An arginine on a helix of the target, an Lrp/AsnC family transcriptional regulator from Candidatus Bathyarchaeota archaeon, lay where the three binding loops of a nanobody converged. Arginine offers a partner both a charged, hydrogen-bonding tip and a long stem to rest against. All structures and binding effects described here were computed rather than measured, and they may be mistaken.

Target sequence: MVRACILMKVIPIRLTKVLETLRGMSGVAKCYPVYGRFDIVCFVEAESNEDVARISAEINRIDGVRSTETLVEA

Starting nanobody, numbered sequentially rather than by an antibody scheme: QVQLVESGGGLVQAGGSLRLSCAASGFTGSIATMAWYRQAPGKEREWVAAIYIDFGEIKYADSVKGRFTISRDNAKNTVYLQMNSLKPEDTAVYYCYVFSSDVYWGQGTQVTVSA

Co-folded model of the target and the binder:
Amino acid sequence: MVRACILMKVIPIRLTKVLETLRGMSGVAKCYPVYGRFDIVCFVEAESNEDVARISAEINRIDGVRSTETLVEA
Amino acid sequence: QVQLVESGGGLVQAGGSLRLSCAASGFTGSIATMAWYRQAPGKEREWVAAIYIDFGEIKYADSVKGRFTISRDNAKNTVYLQMNSLKPEDTAVYYCYVFSSDVYWGQGTQVTVSA
Repeated sequence: MVRACILMKVIPIRLTKVLETLRGMSGVAKCYPVYGRFDIVCFVEAESNEDVARISAEINRIDGVRSTETLVEA
Repeated sequence: QVQLVESGGGLVQAGGSLRLSCAASGFTGSIATMAWYRQAPGKEREWVAAIYIDFGEIKYADSVKGRFTISRDNAKNTVYLQMNSLKPEDTAVYYCYVFSSDVYWGQGTQVTVSA
């Protein structure tokens, strides 16, 4: 099991829908809207680093996600 | 307008086989992932198998490797789960999962494996 945190910036009017999509996705353990440089923090549990990359790619397909940064547990 | 229609569930004796189907329609963009999950009574939904279309990869949970085969019909946006050598532990509601730019879950089809 690989743990990761995916930070994202989202279009503001899409925030709630992006959260709904994230919460329904496979591999997303939890996610929260946040205040600061990013708009959402998303905690991911995956089988491998390759699976984290796939989850990140799926997140970038979500309408309203502007950018992501991925932090993988050391 | 997006619809996922699962079928193929039922009652089967241990050692038997079932083939589940999930027909996906109403999508305007490309599908990135098609997968199957299951949920047994009193348990959390667990991943069973996936086709990661963007990556050309197929993956299985350890508990089903060698017994289950996931496939899709390229022309119909239909994903299948061939379940062989079924065990009572495979009893669950099986859910289709599709990802494009949003996540879609089917309503589920019951699989019951009797001893």

That residue, target Arg61, met binder Ser30 and Ala32 in CDR1, Asp54 in CDR2, and Phe99 and Ser100 in CDR3. CDR2 also gathered around target Arg54, while CDR3 and the framework covered target residues between Lys17 and Ser26. Each variant carried a mutation in the binder and was compared with the template, meaning the best design up to that point.

Predicted binding by the p.Tyr52Arg variant trailed far behind that of the template. In CDR2, Tyr52 had rested against target Arg54, whereas the variant could not be placed reliably on the target. Losing the tyrosine's fit probably mattered, and setting one positive charge beside another may have added to the cost.

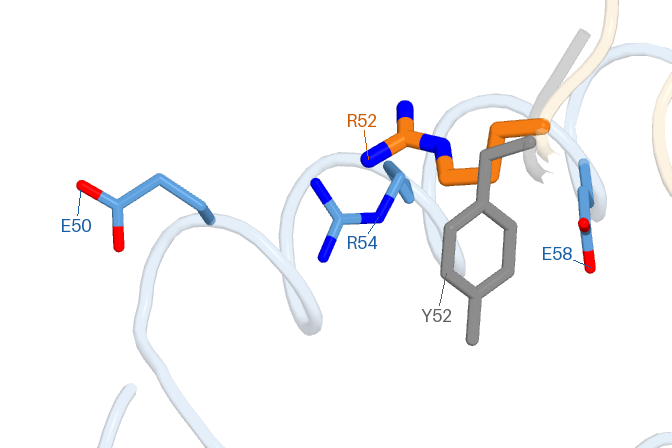
The p.Tyr52Arg variant laid onto the template's pose, with the old side chain gray, the new one orange, and target Glu50, Arg54 and Glu58 blue. The close-ups each come from a single predicted structure, whose polar contacts are dashed; only those that persist from model to model count as bonds in the text.

After p.Tyr97Phe, the binder showed a loss in computed affinity. Tyr97 in CDR3 had lain against target Ser26 and hydrogen-bonded to its backbone. Phenylalanine, which lacks the hydroxyl, only grazed target Gly24. Other contacts rearranged as well, with binder Phe99 leaving target Met25, which suggested that the hydroxyl helped to seat this edge of the interface.

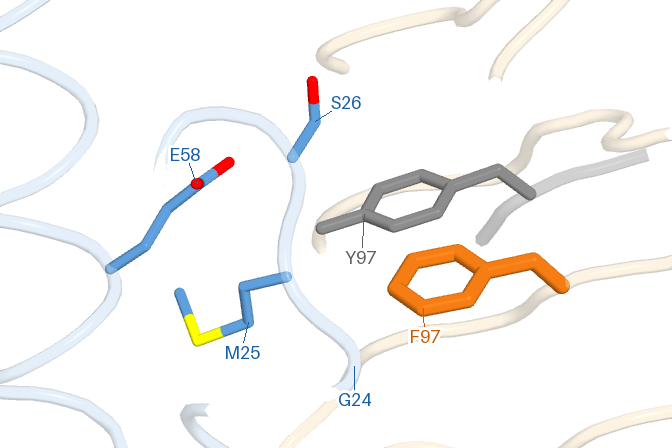
The p.Tyr97Phe mutation beside target Gly24, Met25, Ser26 and Glu58.

The p.Tyr52Phe mutation amounted to a downgrade in predicted binding. The new ring lay against target Arg54 as the old one had, so the contacts did not explain the loss. The comparison implied some role for the hydroxyl, although no hydrogen bond from it to the target was seen.

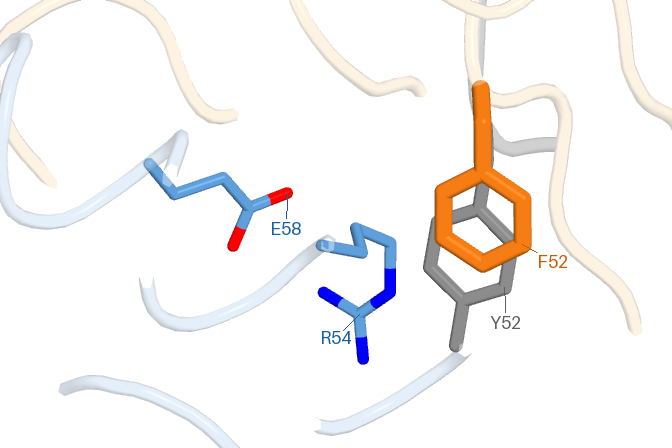
The p.Tyr52Phe mutation with target Arg54 and Glu58.

According to the model, p.Tyr97Gly greatly impaired recognition of the target. It removed both the ring and the hydroxyl that had engaged target Ser26, and no dependable binding arrangement emerged. Glycine probably gave up those contacts while also loosening the base of CDR3, which would account for a heavier penalty than phenylalanine incurred.

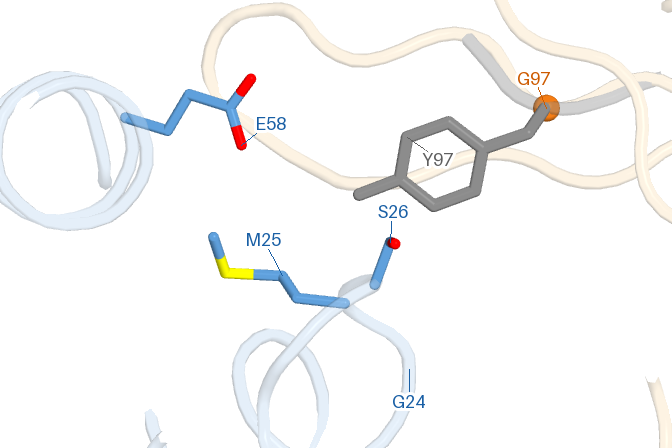
The p.Tyr97Gly variant overlaid on the template's pose, near target Gly24, Met25 and Ser26.

When the binder carried p.Ser30Lys, it was predicted to bind less strongly. Ser30 in CDR1 had hydrogen-bonded to target Arg61 through both backbone and side chain. The variant's position was uncertain, but a long, positive lysine seemed a poor substitute for a small hydroxyl that could accept a hydrogen bond from arginine.

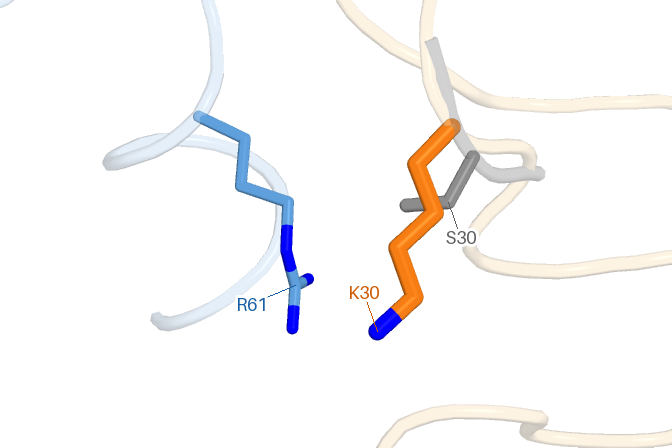
The p.Ser30Lys mutation next to target Arg61.

With the template as the baseline, p.Ala32Leu lowered the modelled affinity. Ala32 in CDR1 had nestled against target Arg61, and the leucine variant yielded no trustworthy pose. A larger hydrophobic group can bury more surface only if there is room for it, and here there may have been little.

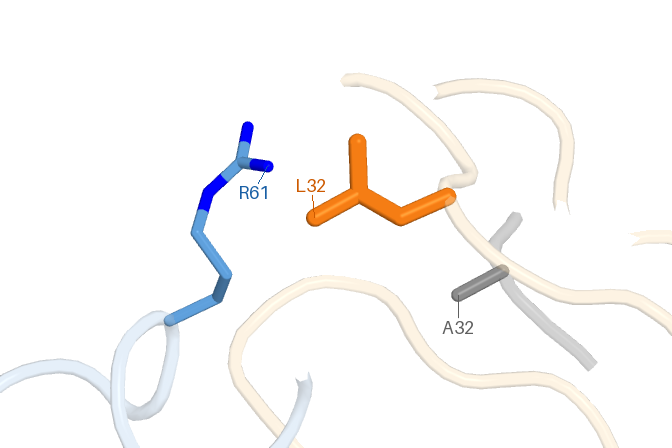
The p.Ala32Leu mutation alongside target Arg61.

Computed binding by the p.Tyr52Glu variant fell far short of the template's. Glutamate might in principle have paired with target Arg54, but the tyrosine's packing was gone and the complex could not be modelled with confidence. A complementary charge apparently could not replace the ring.

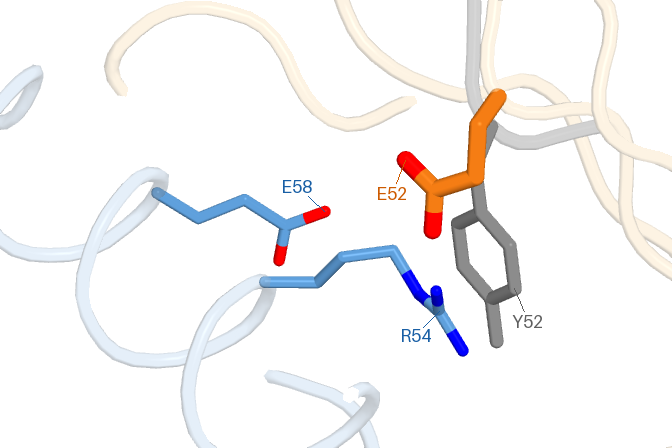
The p.Tyr52Glu variant superposed on the template's pose, with target Arg54 and Glu58.

After p.Val103Ile, the binder showed a gain in predicted affinity, and this variant became the template. Val103 in CDR3 had touched target Thr21, Gly24 and Met25, and isoleucine stayed against Gly24 and Met25. In the framework, Tyr37 lost its hold on target Ser26, and Trp105 lost its hydrogen bond to the backbone of target Gly24. These losses did not explain a gain, though the extra carbon may have filled the shallow patch better.

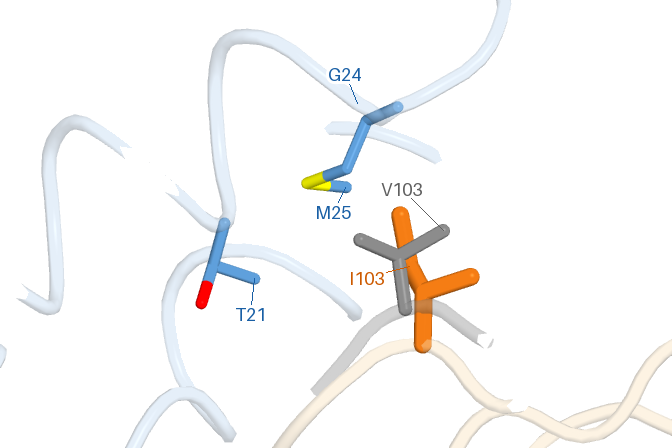
The p.Val103Ile mutation with target Thr21, Gly24 and Met25.

On this template, p.Ala32Leu was a large downgrade in modelled binding. Leucine lay against target Arg61 as alanine had, but binder Ser30 lost its backbone and side-chain hydrogen bonds to that arginine. The added bulk seemed to disturb a neighbour, illustrating how a mutation can keep its own contact and still do harm nearby.

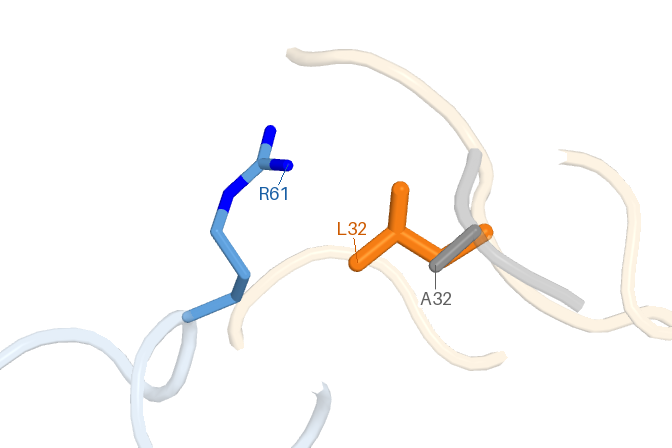
The p.Ala32Leu mutation and target Arg61 in close-up.

The model indicated that p.Ser101Asn enhanced recognition of the target, and it was carried forward with Ile103. Both the old and the new CDR3 residue merely brushed target Arg61, Ile62 and Asp63. However, binder Ile103 now reached target Thr21, so the benefit may have come indirectly, through a small adjustment of the loop.

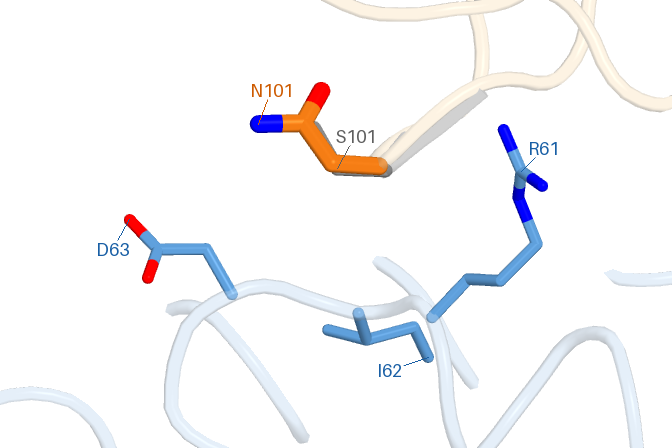
The p.Ser101Asn mutation near target Arg61, Ile62 and Asp63.

With p.Tyr52Trp, the binder was expected to bind much less strongly. Tryptophan still leaned on target Arg54, leaving no obvious cause among the contacts. Taken with the phenylalanine result, this suggested that aromatic character alone was insufficient, and that the position suited tyrosine's particular size and polar tip.

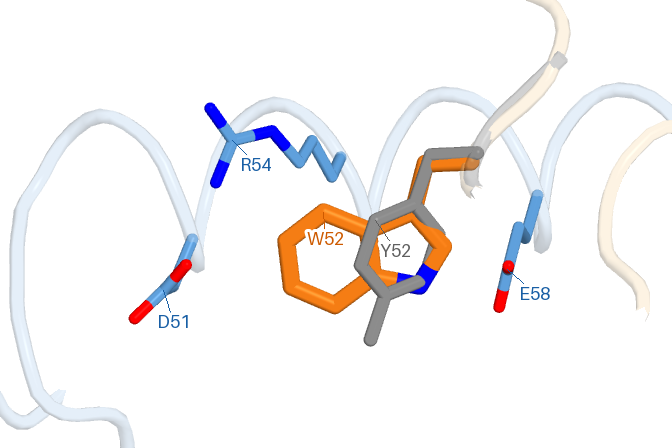
The p.Tyr52Trp mutation beside target Asp51, Arg54 and Glu58.

Relative to the template, p.Thr33Lys lowered the predicted affinity. The hydrogen bond from Thr33 in CDR1 to target Glu58 became a salt bridge, and binder Tyr37 regained a hydrogen bond to target Ser26. Yet binder Phe99 and Ile103 lost contact with target Met25 and Thr21, respectively. Accommodating the long lysine may have cost more in packing than the charge pair returned.

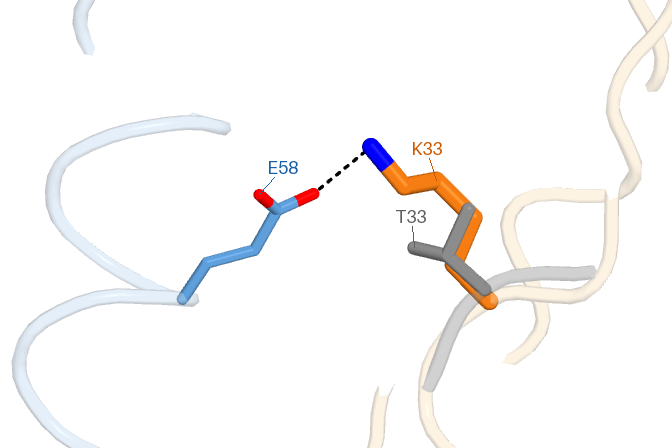
The p.Thr33Lys mutation with target Glu58.

Predicted binding by the p.Ser100Tyr variant surpassed that of the template, so Tyr100 joined Asn101 and Ile103. Ser100 in CDR3 had by this stage kept only a glancing contact with target Arg61. Tyrosine restored the backbone hydrogen bond present at the start, although binder Ile103 slipped away from target Thr21. Because the bond came from the backbone, the ring may have helped by shaping the loop.

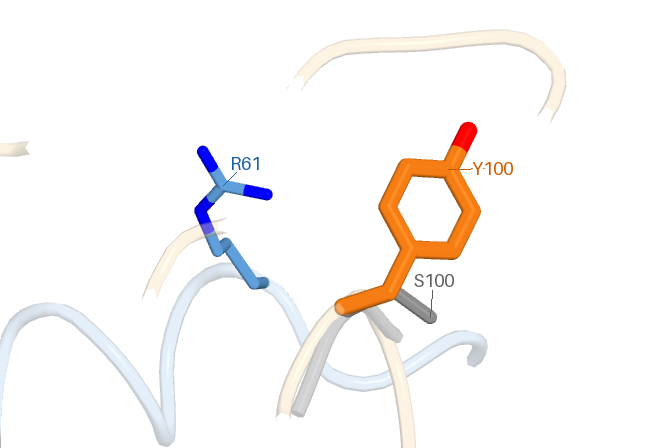
The p.Ser100Tyr mutation next to target Arg61.

After p.Ala32Asp, the binder showed a large loss in computed affinity. Alanine's close contact with target Arg61 gave way to a complex of uncertain geometry, despite the opposite charges. As with leucine, limited room was a plausible cause, and the arginine already had an acidic partner in binder Asp54.

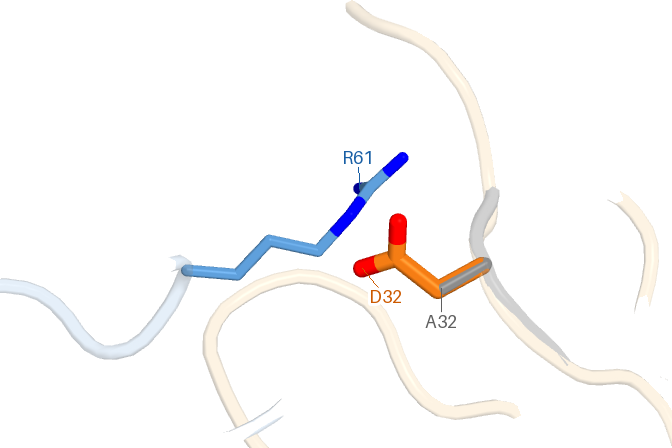
The p.Ala32Asp variant laid onto the template's pose, beside target Arg61.

Tested on the current template, p.Tyr52Glu was a severe downgrade in predicted binding. Tyr52 had still been lying against target Arg54, and its replacement again left the binder without a reliable placement. The changes in CDR3 had apparently not relieved the dependence on this CDR2 side chain.

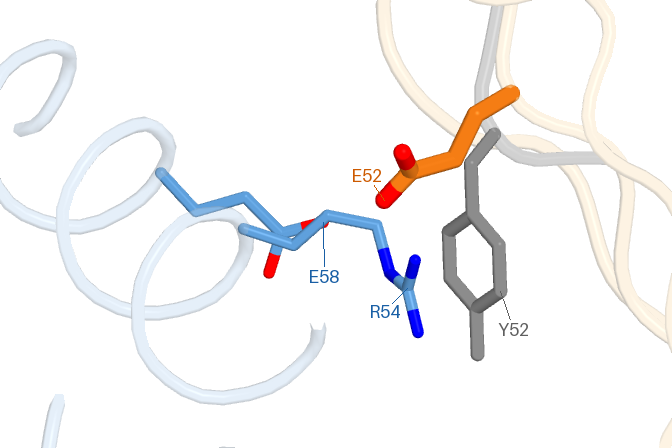
The p.Tyr52Glu variant overlaid on the template's pose, near target Arg54 and Glu58.

In the model, p.Ile103Gln sharply impaired recognition of the target. Glutamine kept the contact with target Gly24 but lost the one with Met25, and the binder shifted position. Valine and isoleucine had both reached that methionine, so a branched, nonpolar side chain probably suited the patch better than a flexible amide.

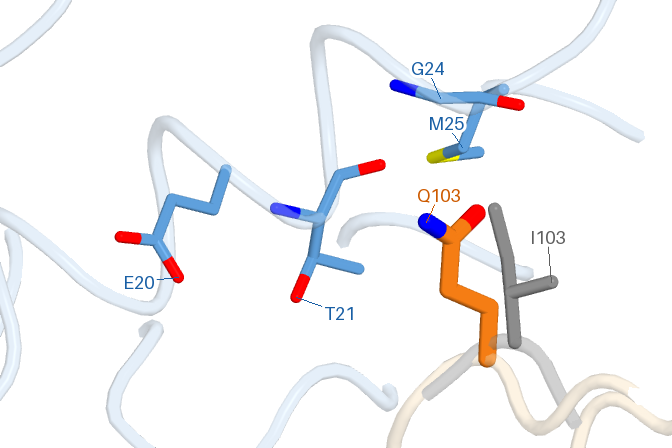
The p.Ile103Gln mutation with target Glu20, Thr21, Gly24 and Met25.

Carrying p.Lys59Glu, the binder was predicted to bind far less strongly. In the template, Lys59 of CDR2 sat near the like charge of target Arg54 but also formed a salt bridge with target Asp51. The variant had no well-defined pose. Reversing the charge probably turned that bridge into a repulsion, outweighing any attraction to the arginine.

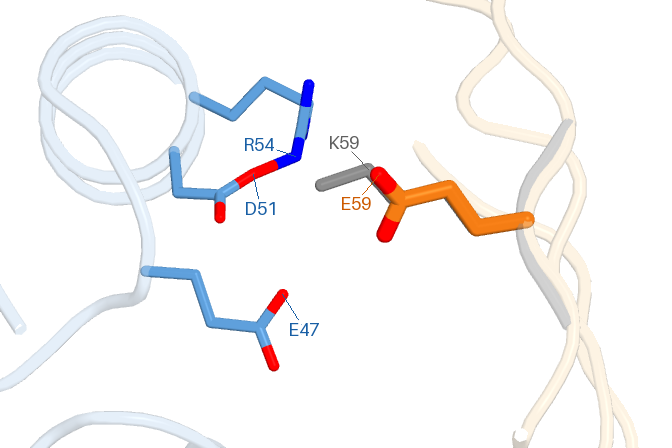
The p.Lys59Glu variant superposed on the template's pose, with target Glu47, Asp51 and Arg54.

The best design overall combined p.Ser100Tyr, p.Ser101Asn and p.Val103Ile, all in CDR3. Its predicted binding was far better than that of the starting nanobody, and its interface was modelled with confidence.

Final sequence: QVQLVESGGGLVQAGGSLRLSCAASGFTGSIATMAWYRQAPGKEREWVAAIYIDFGEIKYADSVKGRFTISRDNAKNTVYLQMNSLKPEDTAVYYCYVFYNDIYWGQGTQVTVSA

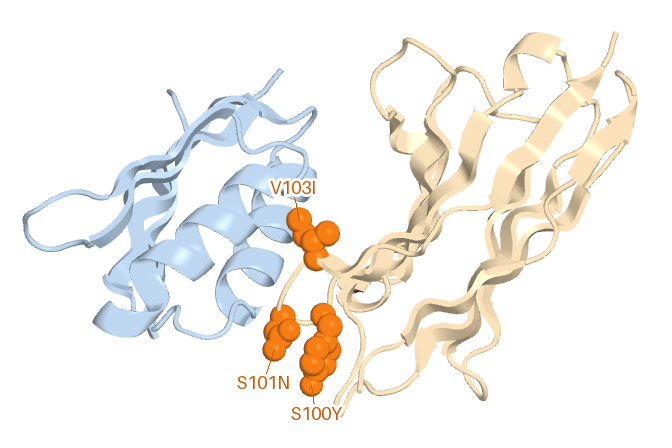
The whole final complex, with the target pale blue, the binder pale orange, and the side chains that differ from the start as orange spheres.

Taken together, the predictions favored a binder fitted closely around the target's Arg61 and Arg54. At Arg61, this meant a small hydrogen-bonding serine at binder position 30, a compact alanine at 32 and a backbone hydrogen bond from Tyr100. At Arg54, binder Tyr52 was preferred to every replacement tried. Nearby, the models favored binder Lys59 opposite target Asp51 and a short, polar Thr33 opposite target Glu58. Binder Asp54, Glu57 and Asp102 supplied salt bridges to target Arg61, Arg54 and Lys17, respectively, and binder Phe55 and Phe99 supplied packing, although none of these was tested by mutation.

Elsewhere in CDR3, the predictions favored a nonpolar isoleucine at 103 over target Gly24 and Met25, and asparagine at the peripheral position 101. Tyrosine was preferred at 97 in the starting design, though it was not among the final contacts. The changes to avoid were added bulk at binder position 32, lysine at 30 or 33, a polar amide at 103, and acidic residues at 32, 52 or 59, where a nearby target arginine was not enough to make a negative charge favorable.